Mutating a nanobody against a DUF302 domain-containing protein

The starting design was a nanobody of 116 residues that sat with all three CDR loops and part of its framework against the target, a DUF302 domain-containing protein from Acatetifactor. All structures and outcomes here were computed predictions, and none was checked by experiment.

Target sequence: MDRLAENQYKLDININQMKKVGFKFDHELEEYVYKFPVYKYNGIPLIFCKLGIDEDTKRIWFNVCDSNNILYSPYYYKEFGKNRIIPQIEKEILKVLNKLKATKVN

Starting nanobody: QVQLQESGGGLVQPGGSLRLSCAASGDISLILQMGWYRQSPGKQRELVATISRGGITRHVYSVKGRFTISRENAKNAWYLQMNSLKPEDTGVYYCHALLRTSEISWGQGTQVTVSS

This is the structural model for those sequences.
Amino acid sequence: MDRLAENQYKLDININQMKKVGFKFDHELEEYVYKFPVYKYNGIPLIFCKLGIDEDTKRIWFNVCDSNNILYSPYYYKEFGKNRIIPQIEKEILKVLNKLKATKVN
Amino acid sequence: QVQLQESGGGLVQPGGSLRLSCAASGDISLILQMGWYRQSPGKQRELVATISRGGITRHVYSVKGRFTISRENAKNAWYLQMNSLKPEDTGVYYCHALLRTSEISWGQGTQVTVSS
């Protein structure tokens, strides 16, 4: 599977820098995350990304979830068929990675 | 790597109970969220319940009040207690883990059949 997770990115910033750019502590995950919408319908955000940084490796991880913080299954499981929203989700994730100055890990 | 193994499925009459177990092995520290999905014949795999690292649980409406997800950290195990089972609960139940690496790990599935 050649999702963005397999083309790993890293961002070498400390917790103070993370807080400055908008990372907040997520009590469900017990991690600092940058949460942002990746799909809106009629202006209403329906699908979100929670993006975090591994403290030891500085590698980016993320998940894609709905407004109730439940994983958005069509992003993860191809048996749900074609889904035109997936390219939009990945485009928004890439925009945020670029905004944060994250770089690819070869 | 994280490996998941389900157990506890079986045949039960309507109104009965089952307890599913999910044992995790490998790098458990990678797990951010655990959950249960189910798949009935001819249907898409659907979410049943999740529990986050911080202990926040969520259940979909169709099982709320009947099913309870829980965890036992000492055994690296997660459970789905299923009460008041109905024929529409029949399906293959999968344990899954959301990992810090943005990957999802799946179990192989355990069959639950609710039939009179």

Residues were numbered sequentially along each chain, not by an antibody scheme. The binder's CDR2 gathered around target loop residue E28, which met S52, R53, G54, I56 and R58. Binder R53 and R100 formed salt bridges with E31 on a target strand, while binder L32 and R100 rested against target W61. Further along CDR3, S102 hydrogen-bonded to the backbone of target F62, and I104 lay against target Y76 and Y77. The framework met the target between I70 and F80.

Each trial mutated the best design so far, called the reference, and was compared with it.

Trial 1. With S52->R in place, the binder was predicted to bind the target worse. In the reference, this CDR2 serine sat against target E28 and hydrogen-bonded to its backbone. Arginine might seem a natural partner for a glutamate, but the variant could not be placed reliably on the target. Perhaps a long, charged side chain was a poor substitute for a short one that reached the backbone. The starting design remained the reference.

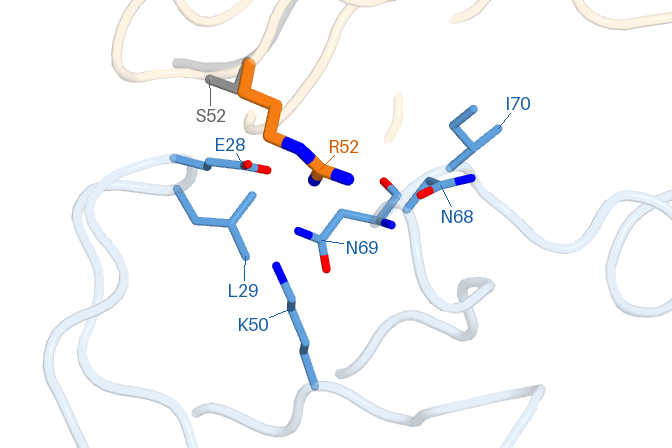
Binder S52->R near target E28, L29, K50 and N69, with the old side chain in gray, the new one in orange and target residues in blue. These views use one predicted model apiece and draw its polar contacts as dashes; the text counts only contacts that most of the models share.

Trial 2. The binding prediction for S52->Y was essentially no change. Tyrosine gave up the serine's hydrogen bond to the backbone of target E28, but lay against E28, L29 and N69 and bonded to the N69 backbone instead. Elsewhere, binder H96 gained a hydrogen bond to target Y77. The site evidently had room for a ring, and the new contacts seemed only to repay what was lost. The reference kept S52.

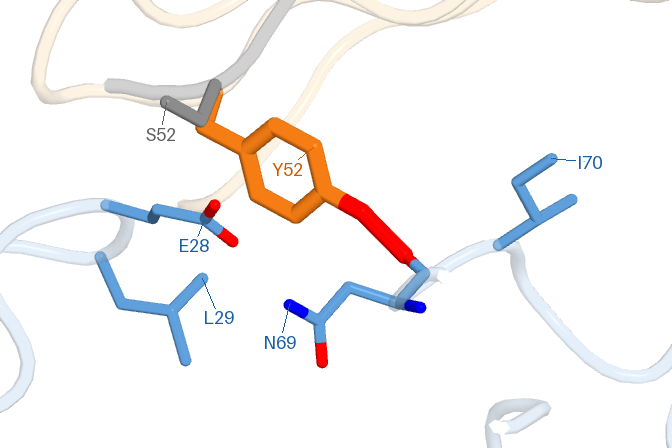
Binder S52->Y beside target E28, L29, N69 and I70.

Trial 3. Once S52->K was introduced, the binder was expected to hold the target more loosely. The serine that had bonded to the backbone of target E28 was gone, and no dependable arrangement of the complex emerged. Since tyrosine had been tolerated, size alone was an unlikely cause, and the charge or flexibility shared by lysine and arginine seemed more plausible. The mutation was dropped.

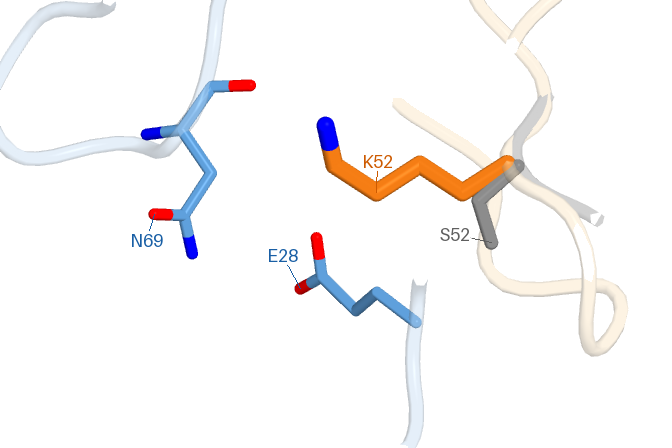
Binder S52->K with target E28 and N69.

Trial 4. With I56->V and S102->Y together, predicted binding was weaker. Binder I56 had leaned on target E28 from CDR2, and S102 had bonded to the backbone of target F62 from CDR3. One mutation trimmed a hydrophobic side chain, while the other moved a hydroxyl to the end of a bulky ring. The variant's position was uncertain, and this trial could not separate the two effects. Neither mutation was kept.

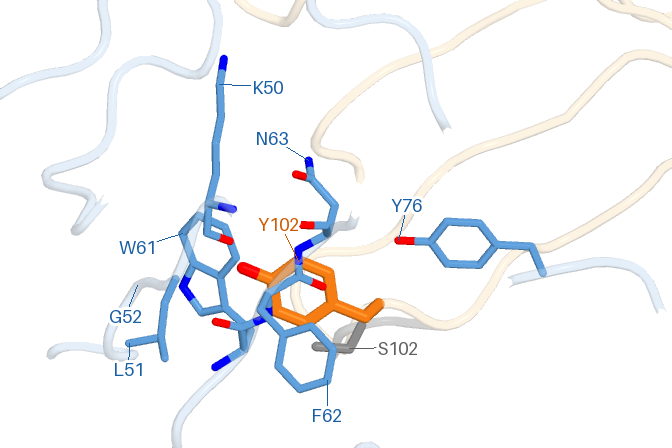
Binder S102->Y among target W61, F62, N63 and Y76.

Trial 5. The computed call for I56->K with R100->H was a loss of binding. Binder R100 had formed a salt bridge with target E31 and rested against D54 and W61. Histidine, shorter and mostly neutral, would struggle to do the same, while lysine put a charge where isoleucine had touched target E28. Either could have been responsible, and there was no trustworthy pose to inspect. The reference stood.

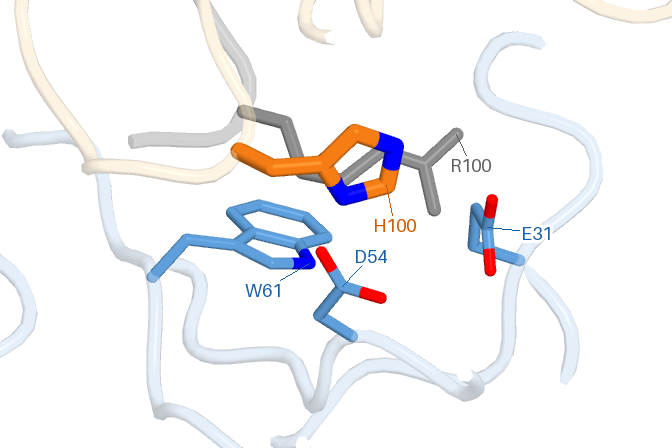
Binder R100->H near target E31, D54 and W61.

Trial 6. Once R58->M and R100->T were made, the modelled binder held the target less tightly. The arginines had formed salt bridges with target E28 and E31 respectively, and neither replacement carried a charge. The variant found no clear placement. Losing positive charge opposite an acidic surface was a reasonable explanation, though the share of each mutation was unknown. Both arginines stayed.

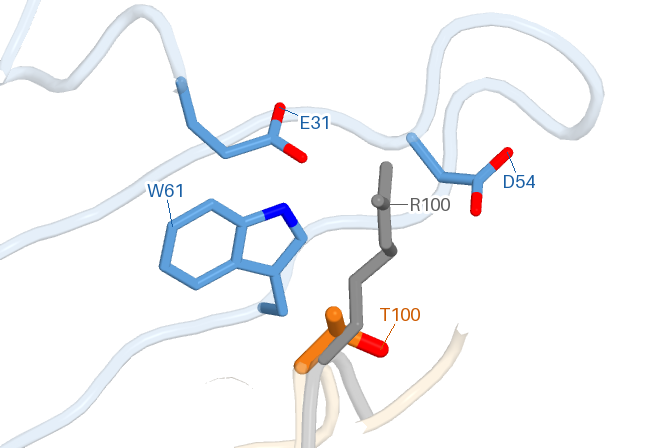
Binder R100->T with target E31, D54 and W61.

Trial 7. With G54->K and I104->Y in place, the binder was predicted to bind less well. Binder G54 had shared a backbone-to-backbone hydrogen bond with target E28, and I104 had nestled against target Y76 and Y77. Both mutations added bulk where the proteins already met, but the new complex was too uncertain to show whether either caused crowding. The pair was set aside.

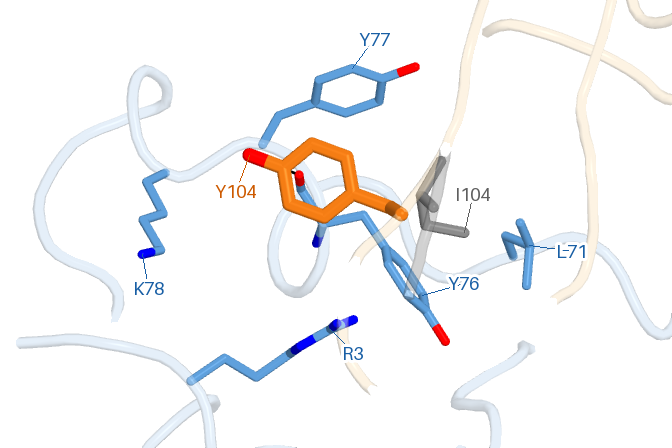
Binder I104->Y near target L71, Y76 and Y77.

Trial 8. The binding prediction for R58->Y was a loss. This CDR2 arginine had linked two target loops, pairing with the charge of E28 while touching N68 and bonding to its backbone. Tyrosine can donate a hydrogen bond but cannot supply that salt bridge. Although its own contacts could not be established, the single mutation suggested that the arginine's charge and reach mattered, and R58 remained.

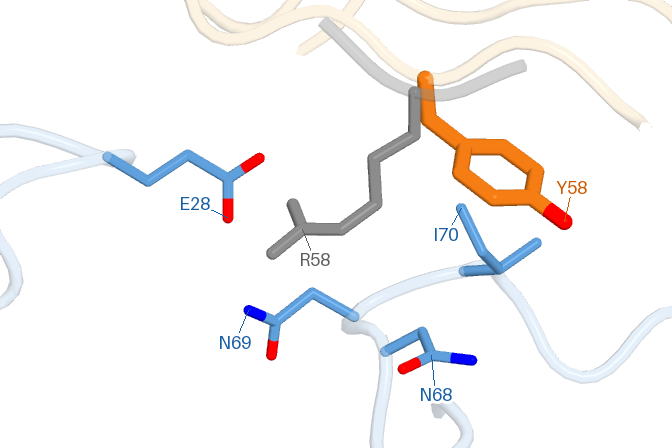
Binder R58->Y beside target E28, N68, N69 and I70.

Trial 9. Once S102->Y was made alone, the binder was expected to bind more loosely. The serine had bonded to the backbone of target strand residue F62, whereas the tyrosine variant had no well-defined pose. A hydroxyl held so much further out probably could not make the same close approach. This mutation was enough to account for the direction of trial 4, although I56->V remained untested alone. The reference kept S102.

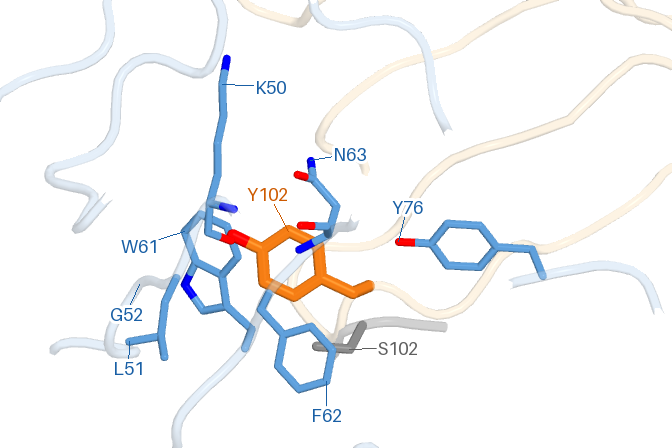
Binder S102->Y with target K50, W61, F62, N63 and Y76.

Trial 10. With I56->Y in place, the binder was predicted to bind the target better. Isoleucine at this CDR2 position had touched only target E28. Tyrosine kept that contact and extended to the neighbouring H27, so the gain plausibly came from a broad, flat ring covering more of the target loop. The design carrying Y56 became the reference.

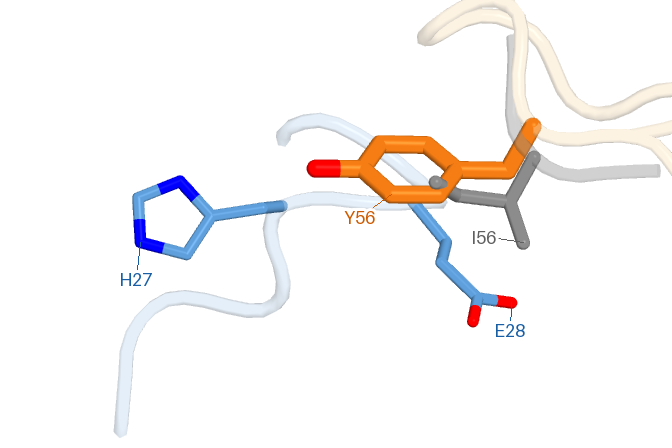
Binder I56->Y beside target H27 and E28.

Trial 11. The computed call for S52->H with L98->N was a large loss of binding. Binder S52 had bonded to the backbone of target E28, and L98 in CDR3 had lain against target N63 and L71. Asparagine offered a polar amide in place of that hydrophobic surface, and histidine lacked the hydroxyl common to serine and tyrosine. With two mutations and no reliable structure, both explanations stayed tentative. The pair was discarded.

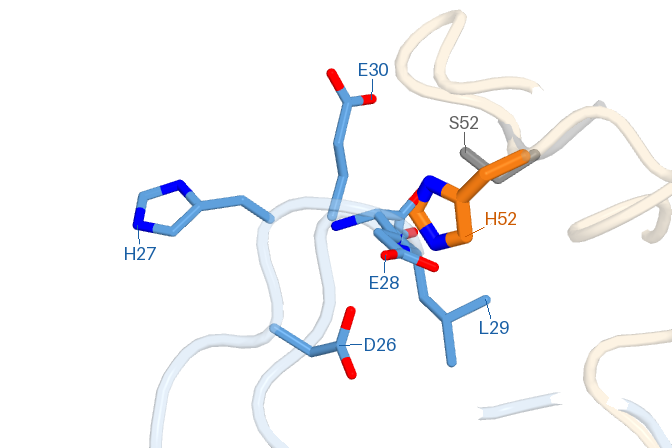
Binder S52->H alongside target residues D26 through E30.

Trial 12. Once G54->E was introduced, the modelled binder held the target far more loosely. The glycine's backbone had bonded to that of target E28, in a stretch that also carried the acidic D26, E30 and E31. No convincing pose was found for the variant, but repulsion between the added carboxylate and this acidic stretch was a likely cause. Glycine stayed in the reference.

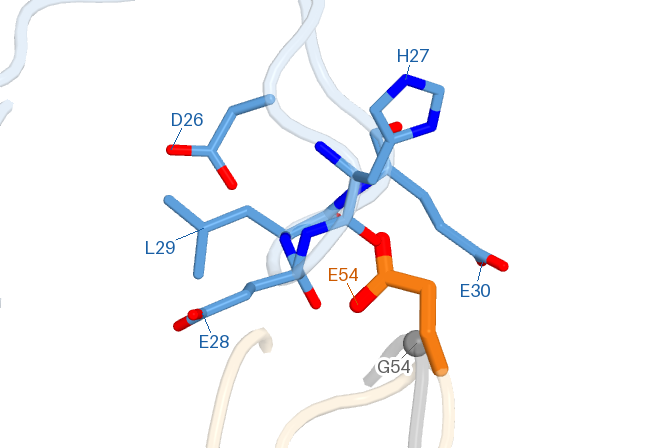
Binder G54->E near target D26, H27, E28, L29 and E30.

Trial 13. With R100->K in place, predicted binding was stronger. In the reference, this CDR3 arginine formed salt bridges with both target E31 and D54 and leaned on W61. Lysine lost the D54 bridge, kept the one to E31, and lay against E31 and W61, while binder L32 gained contact with target L29. The slimmer side chain may have allowed a closer fit, though the contacts did not fully explain the gain. K100 joined Y56 in the new reference.

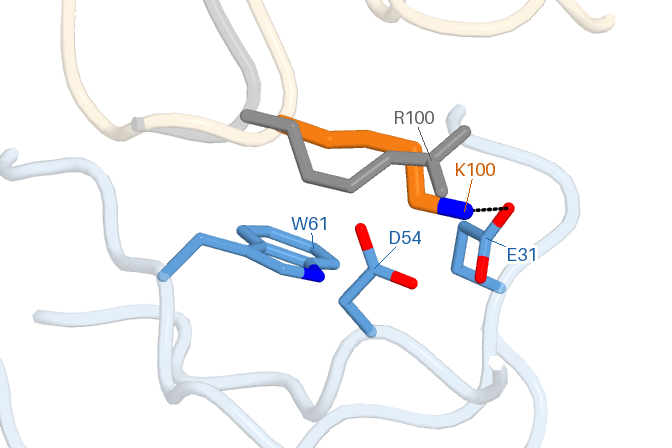
Binder R100->K among target E31, D54 and W61.

Trial 14. The binding prediction for G54->H was about the same as for the reference. Glycine had bonded to the backbone of target E28, whereas histidine touched and hydrogen-bonded to target E30. Binder S52 also moved from E28 to E30, and binder Q33 replaced L32 against target L29. This looked like an even exchange of contacts. Position 54 could therefore take a side chain, which pointed toward charge as the trouble in trial 12. The reference retained G54.

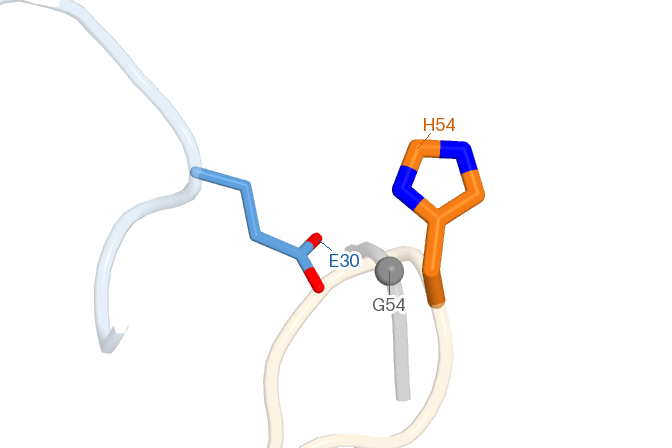
Binder G54->H beside target E30.

Trial 15. Once Y56->T and S102->G were made, the binder was expected to bind much more weakly. Threonine still reached target E28 but no longer H27. Glycine lost the serine's hydrogen bond to the backbone of target F62 and only grazed W61 and F62. Both CDR2 and CDR3 thus gave up contact, and either or both could have caused the decline. Neither mutation was carried forward.

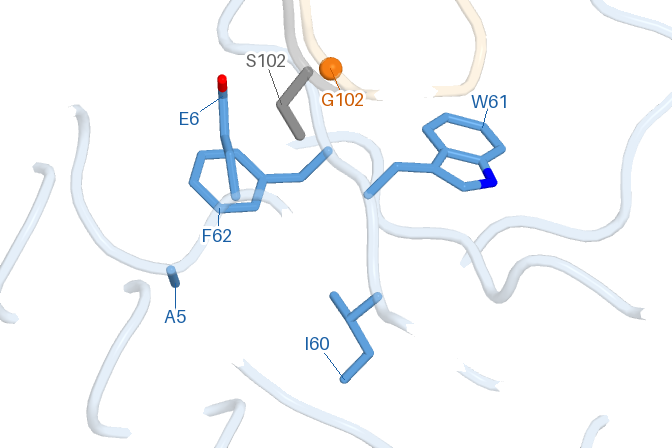
Binder S102->G near target A5, I60, W61 and F62.

Trial 16. With Y56->W and E103->L in place, the binder was predicted to bind better. Tryptophan lay against target E28, without the tyrosine's contact to H27. In CDR3, E103 had made no lasting contact, but leucine reached A5 on a target helix, and binder S102 now touched A5 too. A new hydrophobic contact, the removal of a negative charge and the larger ring were all possible contributors, since neither mutation was tried alone. Both entered the reference alongside K100.

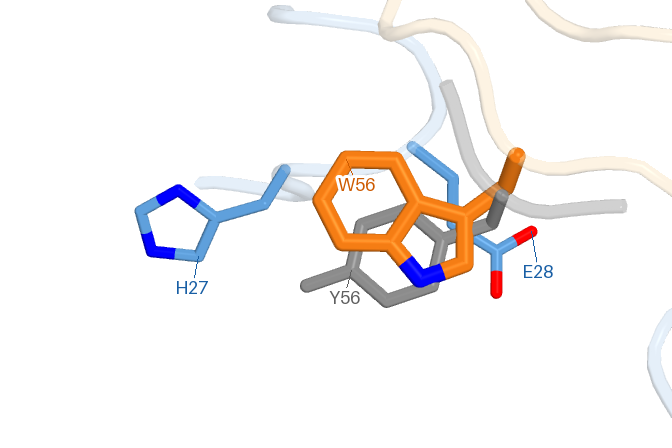
Binder Y56->W with target H27 and E28.

Trial 17. The computed call for Q33->E was no appreciable change in binding. This CDR1 glutamine had only brushed target L71, and glutamate made no consistent contact at all. In contrast to position 54, an added negative charge seemed to cost little here, probably because the side chain was hardly engaged with the target. The reference kept Q33.

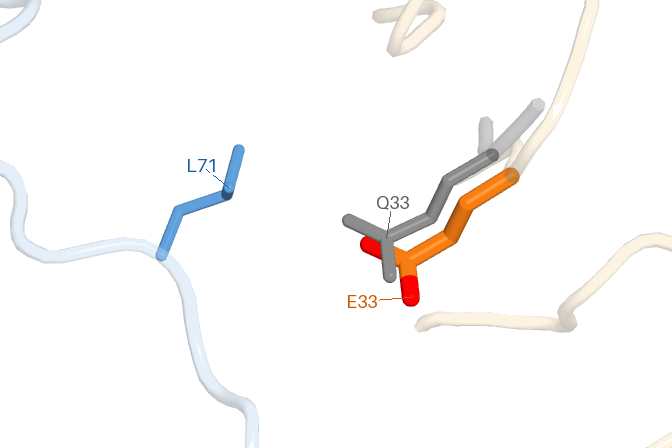
Binder Q33->E near target L71.

Trial 18. Once K100->H was introduced, the modelled binder held the target far less tightly. Lysine had paired its charge with target E31 and rested along W61, while the histidine variant could not be positioned with any certainty. This time histidine was tested without the second mutation of trial 5, strengthening the inference that position 100 needed a long, positively charged side chain. K100 stayed.

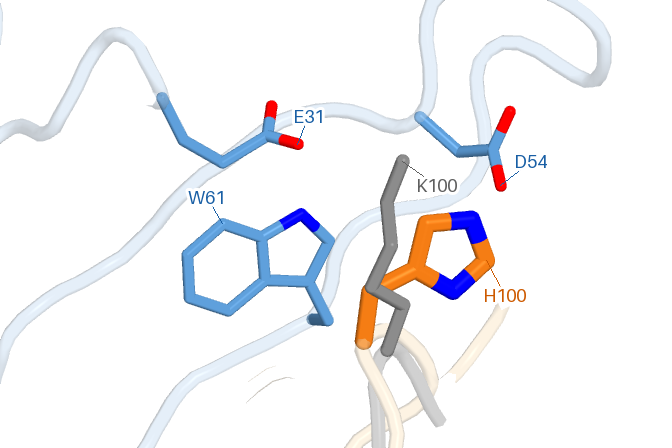
Binder K100->H beside target E31, D54 and W61.

Trial 19. With K100->R and L103->G together, predicted binding was far worse. Arginine preserved the salt bridge to target E31 and the contact with W61, but glycine lost the leucine's hold on target A5. Over in CDR2, S52 and G54 also lost their hydrogen bonds to target E28. Trial 13 had already favored lysine over arginine, and glycine may have loosened CDR3 as well, but their shares could not be separated here. The reference was unchanged.

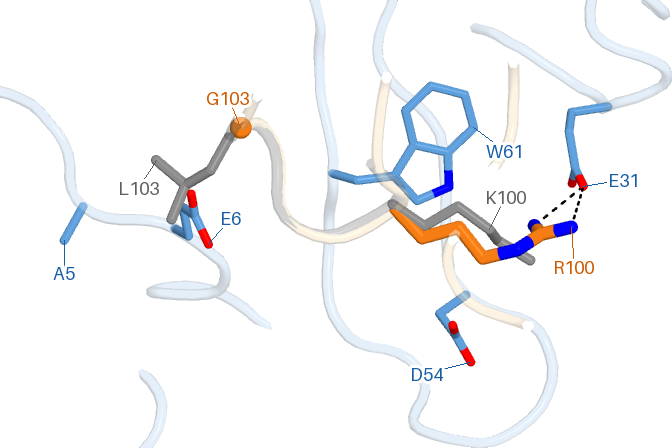
Binder K100->R and L103->G with target A5, E6, E31, D54 and W61.

The best design overall was the one from trial 16, which differed from the start by I56->W, R100->K and E103->L. It was predicted to bind far better than the starting nanobody, although confidence in its modelled interface was only moderate.

Final nanobody: QVQLQESGGGLVQPGGSLRLSCAASGDISLILQMGWYRQSPGKQRELVATISRGGWTRHVYSVKGRFTISRENAKNAWYLQMNSLKPEDTGVYYCHALLKTSLISWGQGTQVTVSS

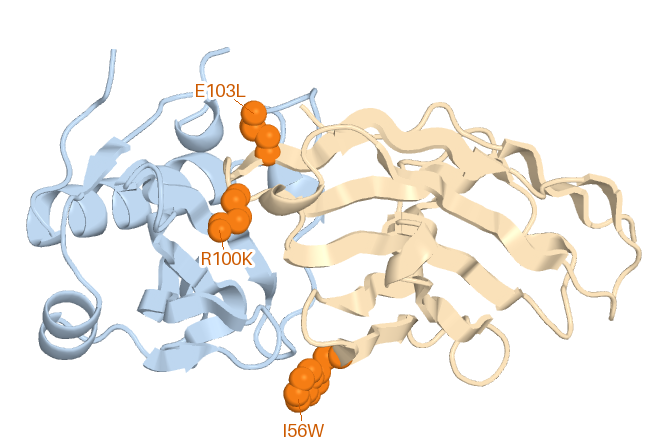
The whole final complex, with the target in pale blue, the binder in pale orange and the side chains of W56, K100 and L103 as orange spheres.

What the predictions favored against this target was positive charge in particular places, supported by backbone hydrogen bonds and hydrophobic contact. On the binder, R58 paired with target E28, while R53, which was never varied, and K100 paired with target E31. Lysine did better than arginine at position 100 and far better than histidine. Position 56 favored a large aromatic ring against the target's E28 loop, and position 102 a small serine able to reach the backbone of target F62. Leucine at 103 met target A5, though its benefit was seen only together with W56. Binder L32, L47, L98 and I104 supplied further hydrophobic contact, but none was tested alone.

The predictions also favored keeping S52 and G54 in CDR2, where tyrosine and histidine respectively were tolerated without gain. They argued against arginine or lysine at 52, despite the acidic surface nearby, and against glutamate at 54, tyrosine at 102, or giving up the positive charge at 58 or 100.